# Reshaping an antibody interface with a SnoaL-like protein

The starting design was an antibody Fv set against a SnoaL-like domain-containing protein from Pseudomonadota. None of these binders was made or tested, and all structures and outcomes are predictions.

Target sequence: MNSSSKELYTEQIRTYLAALERGDVGAICALFTPDAQIFSPFLGWMKPAPFFAKVNAASGKSTITPIDICVSATGAPRATGYFIYDWGLKDGSAVRFECVDVFEFDENAIIERMIIVYDTYPIRSTVGDKYA

Starting design: VH: EVQLVQSGAEVKKPGSSVKVSCKASGGSFKFYRFSWVRQAPGQGLEWMGVIVPLFDFTNYAQKFQGRVTITADESTSTAYMELSSLRSEDTAVYYCARAHLVSYYLDYWGQGTLVTVSS VL: NFMLTQPHSVSESPGKTVTISCTRSSGSITEDDVQWYQQRPGSAPTTVIYENSKRPSGVPDRFSGSIDSSSNSASLTISGLKTEDEADYYCQSADIYKTIVVFGGGTKLTVL

Predicted complex (target, then binder):
Amino acid sequence: MNSSSKELYTEQIRTYLAALERGDVGAICALFTPDAQIFSPFLGWMKPAPFFAKVNAASGKSTITPIDICVSATGAPRATGYFIYDWGLKDGSAVRFECVDVFEFDENAIIERMIIVYDTYPIRSTVGDKYA
Amino acid sequence: EVQLVQSGAEVKKPGSSVKVSCKASGGSFKFYRFSWVRQAPGQGLEWMGVIVPLFDFTNYAQKFQGRVTITADESTSTAYMELSSLRSEDTAVYYCARAHLVSYYLDYWGQGTLVTVSS
Amino acid sequence: NFMLTQPHSVSESPGKTVTISCTRSSGSITEDDVQWYQQRPGSAPTTVIYENSKRPSGVPDRFSGSIDSSSNSASLTISGLKTEDEADYYCQSADIYKTIVVFGGGTKLTVL
Repeated sequence: MNSSSKELYTEQIRTYLAALERGDVGAICALFTPDAQIFSPFLGWMKPAPFFAKVNAASGKSTITPIDICVSATGAPRATGYFIYDWGLKDGSAVRFECVDVFEFDENAIIERMIIVYDTYPIRSTVGDKYA
Repeated sequence: EVQLVQSGAEVKKPGSSVKVSCKASGGSFKFYRFSWVRQAPGQGLEWMGVIVPLFDFTNYAQKFQGRVTITADESTSTAYMELSSLRSEDTAVYYCARAHLVSYYLDYWGQGTLVTVSS
Repeated sequence: NFMLTQPHSVSESPGKTVTISCTRSSGSITEDDVQWYQQRPGSAPTTVIYENSKRPSGVPDRFSGSIDSSSNSASLTISGLKTEDEADYYCQSADIYKTIVVFGGGTKLTVL
């Protein structure tokens, strides 16, 4: 990975996180190829447009606190965004996630794959665990 | 405590539809996924599909594509399963079962609803 | 999609130990957690093992679960068999990438 690719990936991830905080589905989807694949633990694999439409429909006001952006040590077209997601829901409730999103890019630095990784503990503790 | 209470037994004619309800209590409905599982007499458990109410997301087993519709109403904490074009081989006990939003462990089961399809 | 294969039936005498196998047809058994459910006649299934080897509160410690990656299988072991253990047992896993649940075919345990 050359330094210009590193800078391009970093800027794409910053743009993604800002658009996600705004709930700007159009701006988010513009960062992805139309046939990109997104994995979430909630919904499995989906294409960007249907995925972010479902997220937006469930969402109220959210806050994103960026922590870091890391690039591939192997030189692969891959980078990660590490952030805190204070996800607001339409009913006014909120859930806080510590998230790592893994992004894979095409030759033009357009996102073609994203894997959402987060700590599920906040959801489990909020809804109760019959084994606690 | 968590409880899943299903609607009562039904007798249906071939070609009709059935809609079974599953009311959840004792937890926040939106942070769960609800599966429907059926069991024909003397047979094993057969997964039919799932709903994730928070996202209005459904996925169905291929065998039931086109005949099953799973819905949810968050305001009443109730999931529904509707099976159309009923045949005699659809005679079964229909269960709803719950998992946490990010899990596939079915930690609570409804009592089951017997649907009998006979002419 | 993968399948989970269980023996159709097993039998053993009271006080003895039985093991019920659950073999995954494709992909690794270690990719997705395995649950075990007990079902008595006329009743809904109840959990005896979750997340491969954990017991819910109230399940006796004579029920144990394990994973064997070399045979690509999970096992439910019941020691000190009692007549009340006579039931059907199902293993269950999931394909989280396709958001589907997969059940084994079930095993009828007879306690003679």

Numbering is sequential along each chain. Binder residues carry the label VH or VL, and unlabelled residues are the target's.

From CDR-H2, VH F55 lay against F42, L43, K54, A58 and W87. In CDR-H1, VH K30 formed a salt bridge with D91, and VH R33 hydrogen-bonded to the backbone of P41 and F42. CDR-H3 stretched from F42 to Y131, while CDR-L3 met F39, L43 and W45. Each variant was compared with the incumbent, the best design up to that point.

## CDR-H3, CDR-L3 and the VL framework

The first variant was VH Y105V + VL I96R. The tyrosine had rested on Y131, and the isoleucine had grazed F39 and G44. The change was predicted to help binding greatly, and this variant became the incumbent. Both new residues kept the old partners. Elsewhere, VH K30 gained a hydrogen bond to S93, VH Y32 gained one to the G128 backbone, and VH V52 met L43, although VH F55 lost its backbone bond to K54. The benefit may reflect a resettling of the interface, and neither mutation can be credited alone.

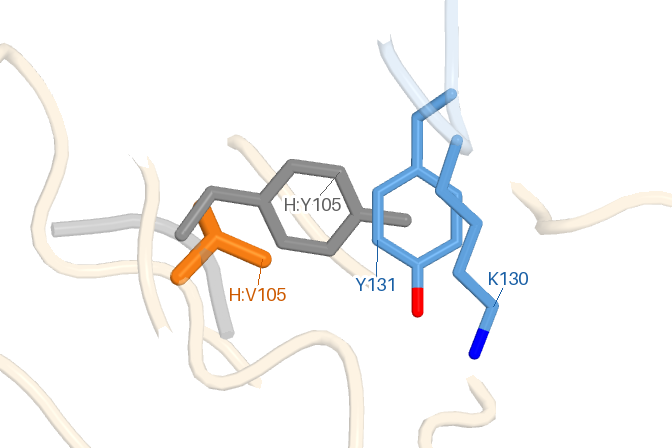
VH Y105V beside K130 and Y131, with the old side chain gray, the new one orange and target residues blue. In every panel, a dashed line is a polar contact in that particular model; only those that persist from model to model count as bonds in the text.

VH D56E + VL Y97E replaced an aspartate with a backbone hydrogen bond to K54 and a tyrosine lying against F39 and W45. In the model, the pair disfavored complex formation. VH E56 only brushed K54, while VL E97 held W45 but lost F39. A carboxylate is probably a poor substitute for a ring between aromatic neighbors.

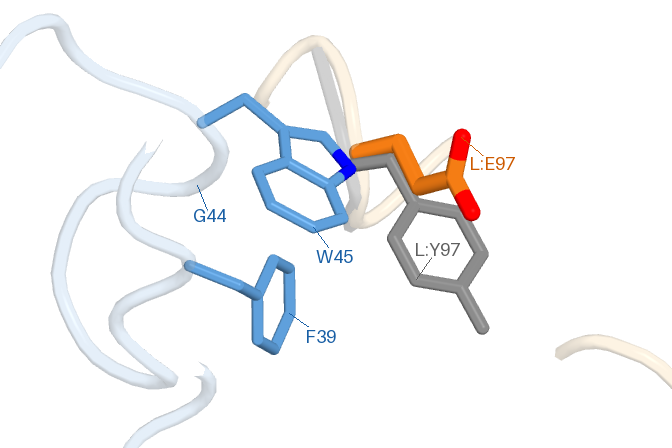
VL Y97E with F39, G44 and W45.

VL T99N altered a threonine that touched L43. The variant showed reduced predicted binding. Asparagine traded that packing for a hydrogen bond to the L43 backbone, and VL Y50 lost its bond to Y131. Nonpolar contact with L43 seems to have been worth more than the new polar one.

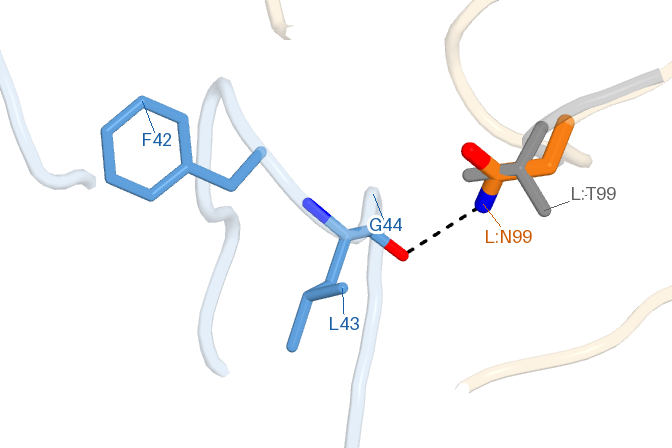
VL T99N near F42, L43 and G44.

VH Y108L removed a ring that leaned on K130. The change was computed to be neutral for binding, so the incumbent stayed. Leucine found no lasting partner, and the contacts of VH Y32 with G128 and VH V102 with F42 also lapsed, suggesting that these contributed little.

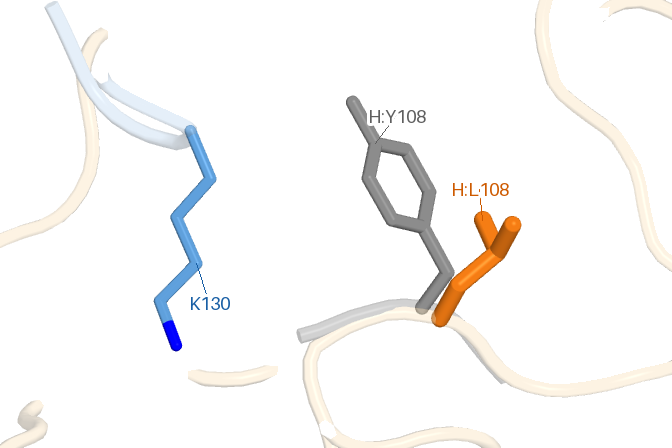
VH Y108L next to K130.

VL T99Y returned to the threonine on L43. By prediction, it strongly disfavored complex formation. No reliable pose emerged, so contacts cannot explain the result, though the ring may have been too large for the space.

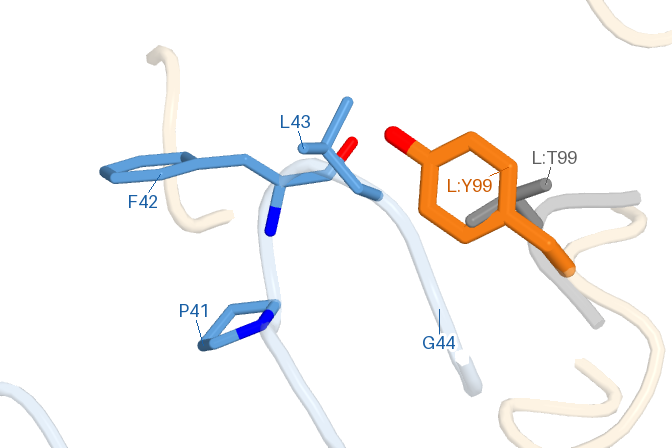
VL T99Y with P41, F42, L43 and G44.

In VH D107Y + VL Y50L, the old residues had both packed against Y131, and had hydrogen-bonded to K130 and Y131, respectively. The variant showed essentially unchanged predicted binding and was not kept. Both replacements still touched Y131, but those bonds disappeared. New bonds from VH Y32 to the A132 backbone and VH H100 to the I123 backbone may have compensated.

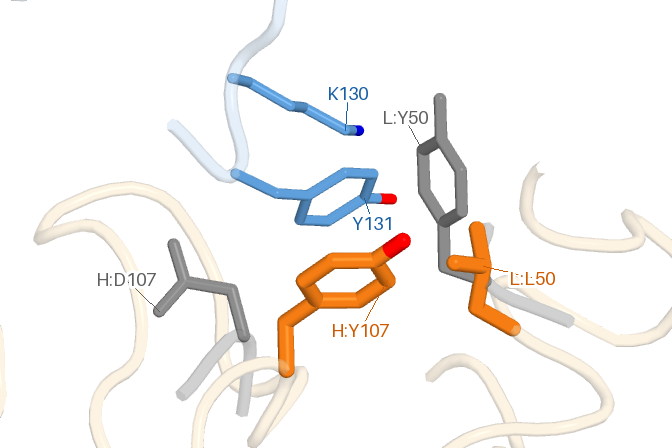
VH D107Y + VL Y50L beside K130 and Y131.

## CDR-H2 and the surrounding loops

VH F57L changed a ring that spanned L43, M46 and K54. The change was predicted to hurt binding severely, and the complex could not be modelled with confidence. Since leucine is also hydrophobic, the site probably needs the reach or flat face of phenylalanine.

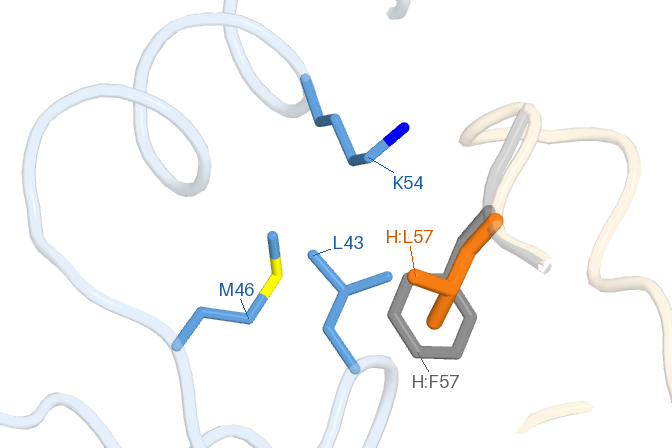
VH F57L among L43, M46 and K54.

VH K30E + VH F55A reversed the charge facing D91 and removed the ring nested among F42, L43, K54, V55, A58 and W87. The pair heavily disfavored modelled complex formation, leaving no dependable pose. Charge repulsion and an emptied hydrophobic site are both plausible causes.

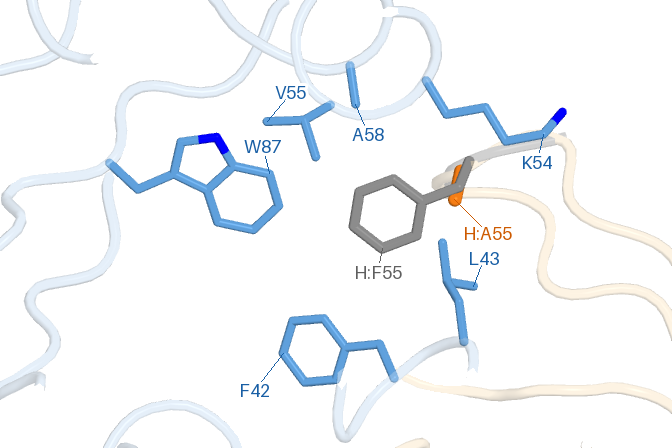
VH F55A laid onto the incumbent's pose, with F42, L43, K54, V55, A58 and W87.

VH K30S + VH H100N replaced the lysine touching L89, D91 and S93, and a histidine that met V127 and hydrogen-bonded to D129. The variant showed weaker predicted binding. Serine made no stable contact, and asparagine only skimmed R124 and V127. The shorter side chains apparently gave up useful polar interactions, including the salt bridge.

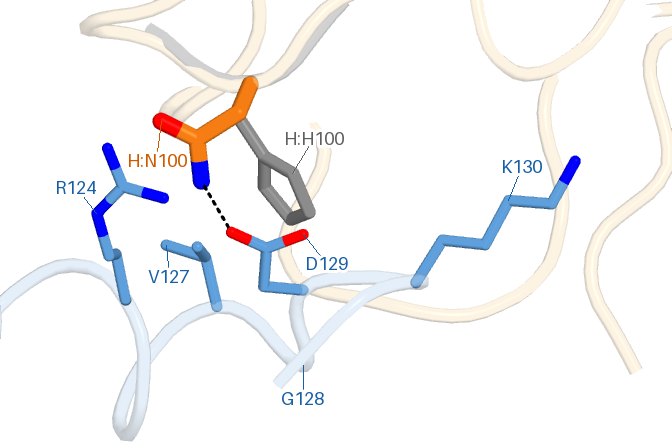
VH H100N near R124, V127 and D129.

VH F55D + VL T99W altered two residues touching L43, with the phenylalanine also reaching F42 and W87. The change was expected to hurt binding badly. There was no trustworthy pose to inspect, but burying a charge or crowding L43 could each be costly.

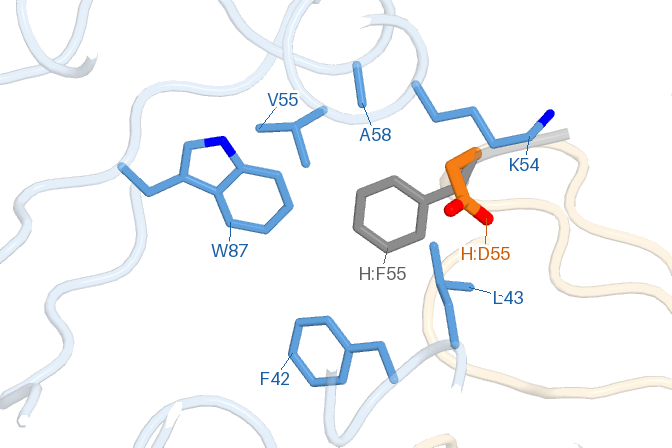
VH F55D laid onto the incumbent's pose, with F42, L43, K54, V55, A58 and W87.

## The target surface from F39 to W45

VL Y97M exchanged the tyrosine that covered F39 and W45 and shared a backbone hydrogen bond with W45. In the calculation, it sharply disfavored complex formation. Methionine kept only the W45 packing, and VL Y50 lost its bond to Y131. As with glutamate, the F39 contact vanished, suggesting that a ring is needed to bridge the two aromatics.

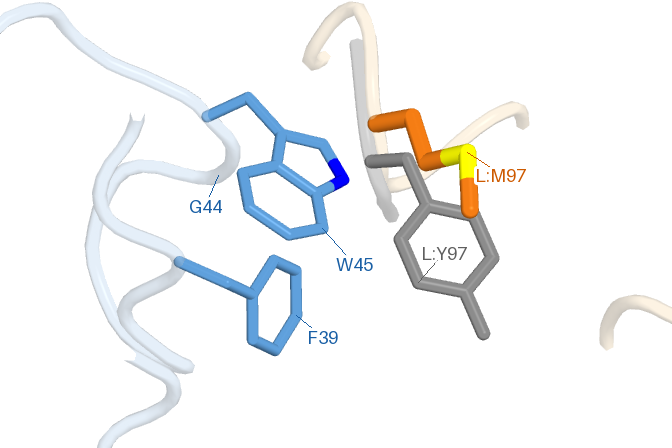
VL Y97M with F39, G44 and W45.

VL T99V swapped a hydroxyl for a methyl on the residue against L43. The variant showed improved predicted binding and became the incumbent. Valine kept the L43 contact, while VH H100 gained a bond to the I123 backbone and some other VH contacts lapsed. A small, branched, nonpolar side chain probably suits this leucine, which fits the results with polar asparagine and the bulky aromatics.

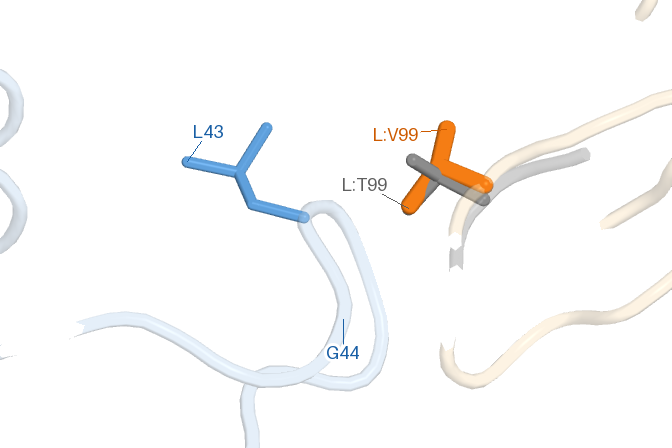
VL T99V beside L43 and G44.

VH L101I + VH V102D changed a leucine on F42 and a valine touching T120, I123 and R124. The change was predicted to help binding, and both mutations were carried forward. Isoleucine stayed on F42, while aspartate settled against P41 and F42 and hydrogen-bonded to Y118. VH V105 and VH D107 let go of Y131. The new bond may have anchored the loop, although neither mutation was tried alone.

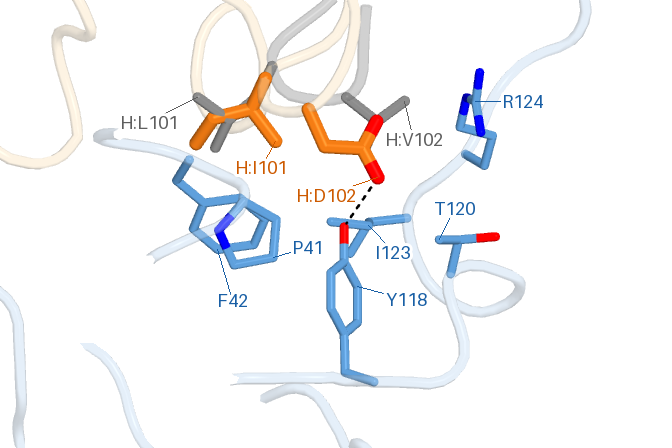
VH L101I + VH V102D with P41, F42, Y118, T120, I123 and R124.

## The CDR-H2 hydrophobic site and the wider interface

VH F55V + VL R96V replaced the ring nested between F42 and W87 and an arginine that now rested on F39. The pair was computed to strongly disfavor complex formation. VH V55 reached only L43 and K54, VL V96 scarcely met F39, and VH E74 came close to the like-charged D91. Valine was probably too small to fill the phenylalanine's site.

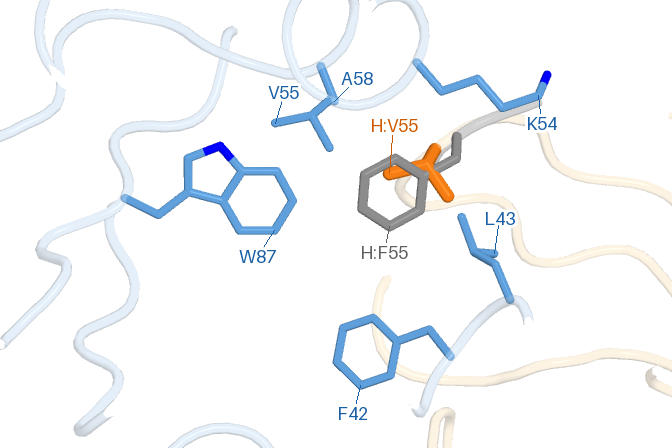
VH F55V among F42, L43, K54, V55, A58 and W87.

VH Y32D + VH H100A removed a tyrosine now hydrogen-bonded to S125 and a histidine that just grazed it. The variant showed reduced binding in the model. Neither replacement held a contact, and VH K30 lost L89 and S93. These losses apparently outweighed a new bond from VH D102 to T120.

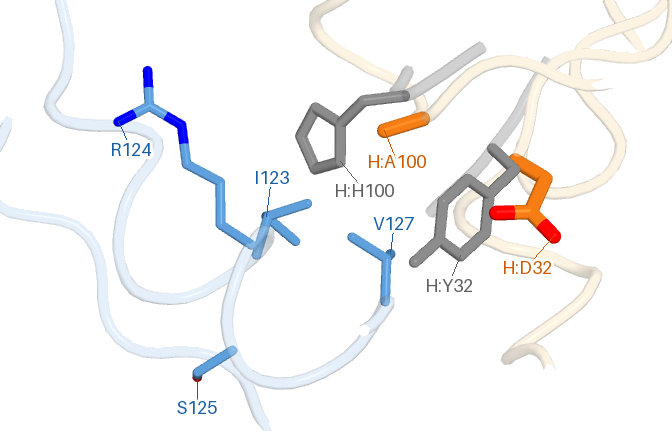
VH Y32D + VH H100A near I123, R124, S125 and V127.

VH F55Y + VH D102E added a hydroxyl to the ring beside W87 and lengthened the acid bonded to Y118. The change was predicted to hurt binding. Tyrosine kept the ring's packing but lost the backbone bond to K54, while glutamate touched F42 and R124 and gave up P41 and Y118. Either a hydroxyl in nonpolar surroundings or a displaced carboxylate could be responsible.

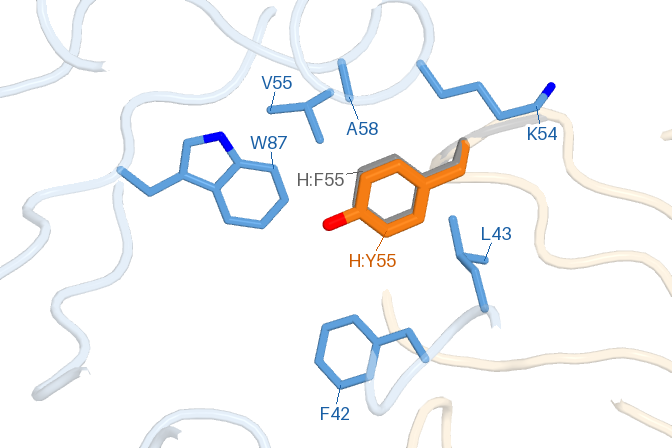
VH F55Y among F42, L43, K54, V55, A58 and W87.

## The whole interface

The best design carried VH L101I + VH V102D + VH Y105V + VL I96R + VL T99V, and its predicted binding was far better than the starting design's.

Final design: VH: EVQLVQSGAEVKKPGSSVKVSCKASGGSFKFYRFSWVRQAPGQGLEWMGVIVPLFDFTNYAQKFQGRVTITADESTSTAYMELSSLRSEDTAVYYCARAHIDSYVLDYWGQGTLVTVSS VL: NFMLTQPHSVSESPGKTVTISCTRSSGSITEDDVQWYQQRPGSAPTTVIYENSKRPSGVPDRFSGSIDSSSNSASLTISGLKTEDEADYYCQSADRYKVIVVFGGGTKLTVL

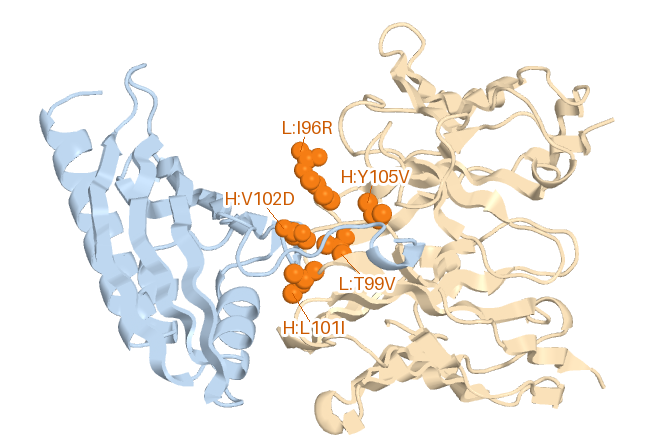
The final complex, with the target pale blue, the binder pale orange and side chains that differ from the start as orange spheres.

The predictions favor a binder that covers the hydrophobic surface around F42, L43 and W87 with phenylalanines at VH 55 and VH 57, bridges F39 and W45 with tyrosine at VL 97, and sets a small nonpolar residue against L43 at VL 99. Around this core, they favor lysine at VH 30 opposite D91, tyrosine at VH 32 near S125, and an aliphatic residue at VH 101 beside an aspartate at VH 102 that reaches Y118, although these preferences rest on paired mutations. Contacts with K130 and Y131 appear more negotiable. The predictions argue against shrinking or charging the core aromatics, adding bulk or polarity at VL 99, and giving up the salt bridge to D91.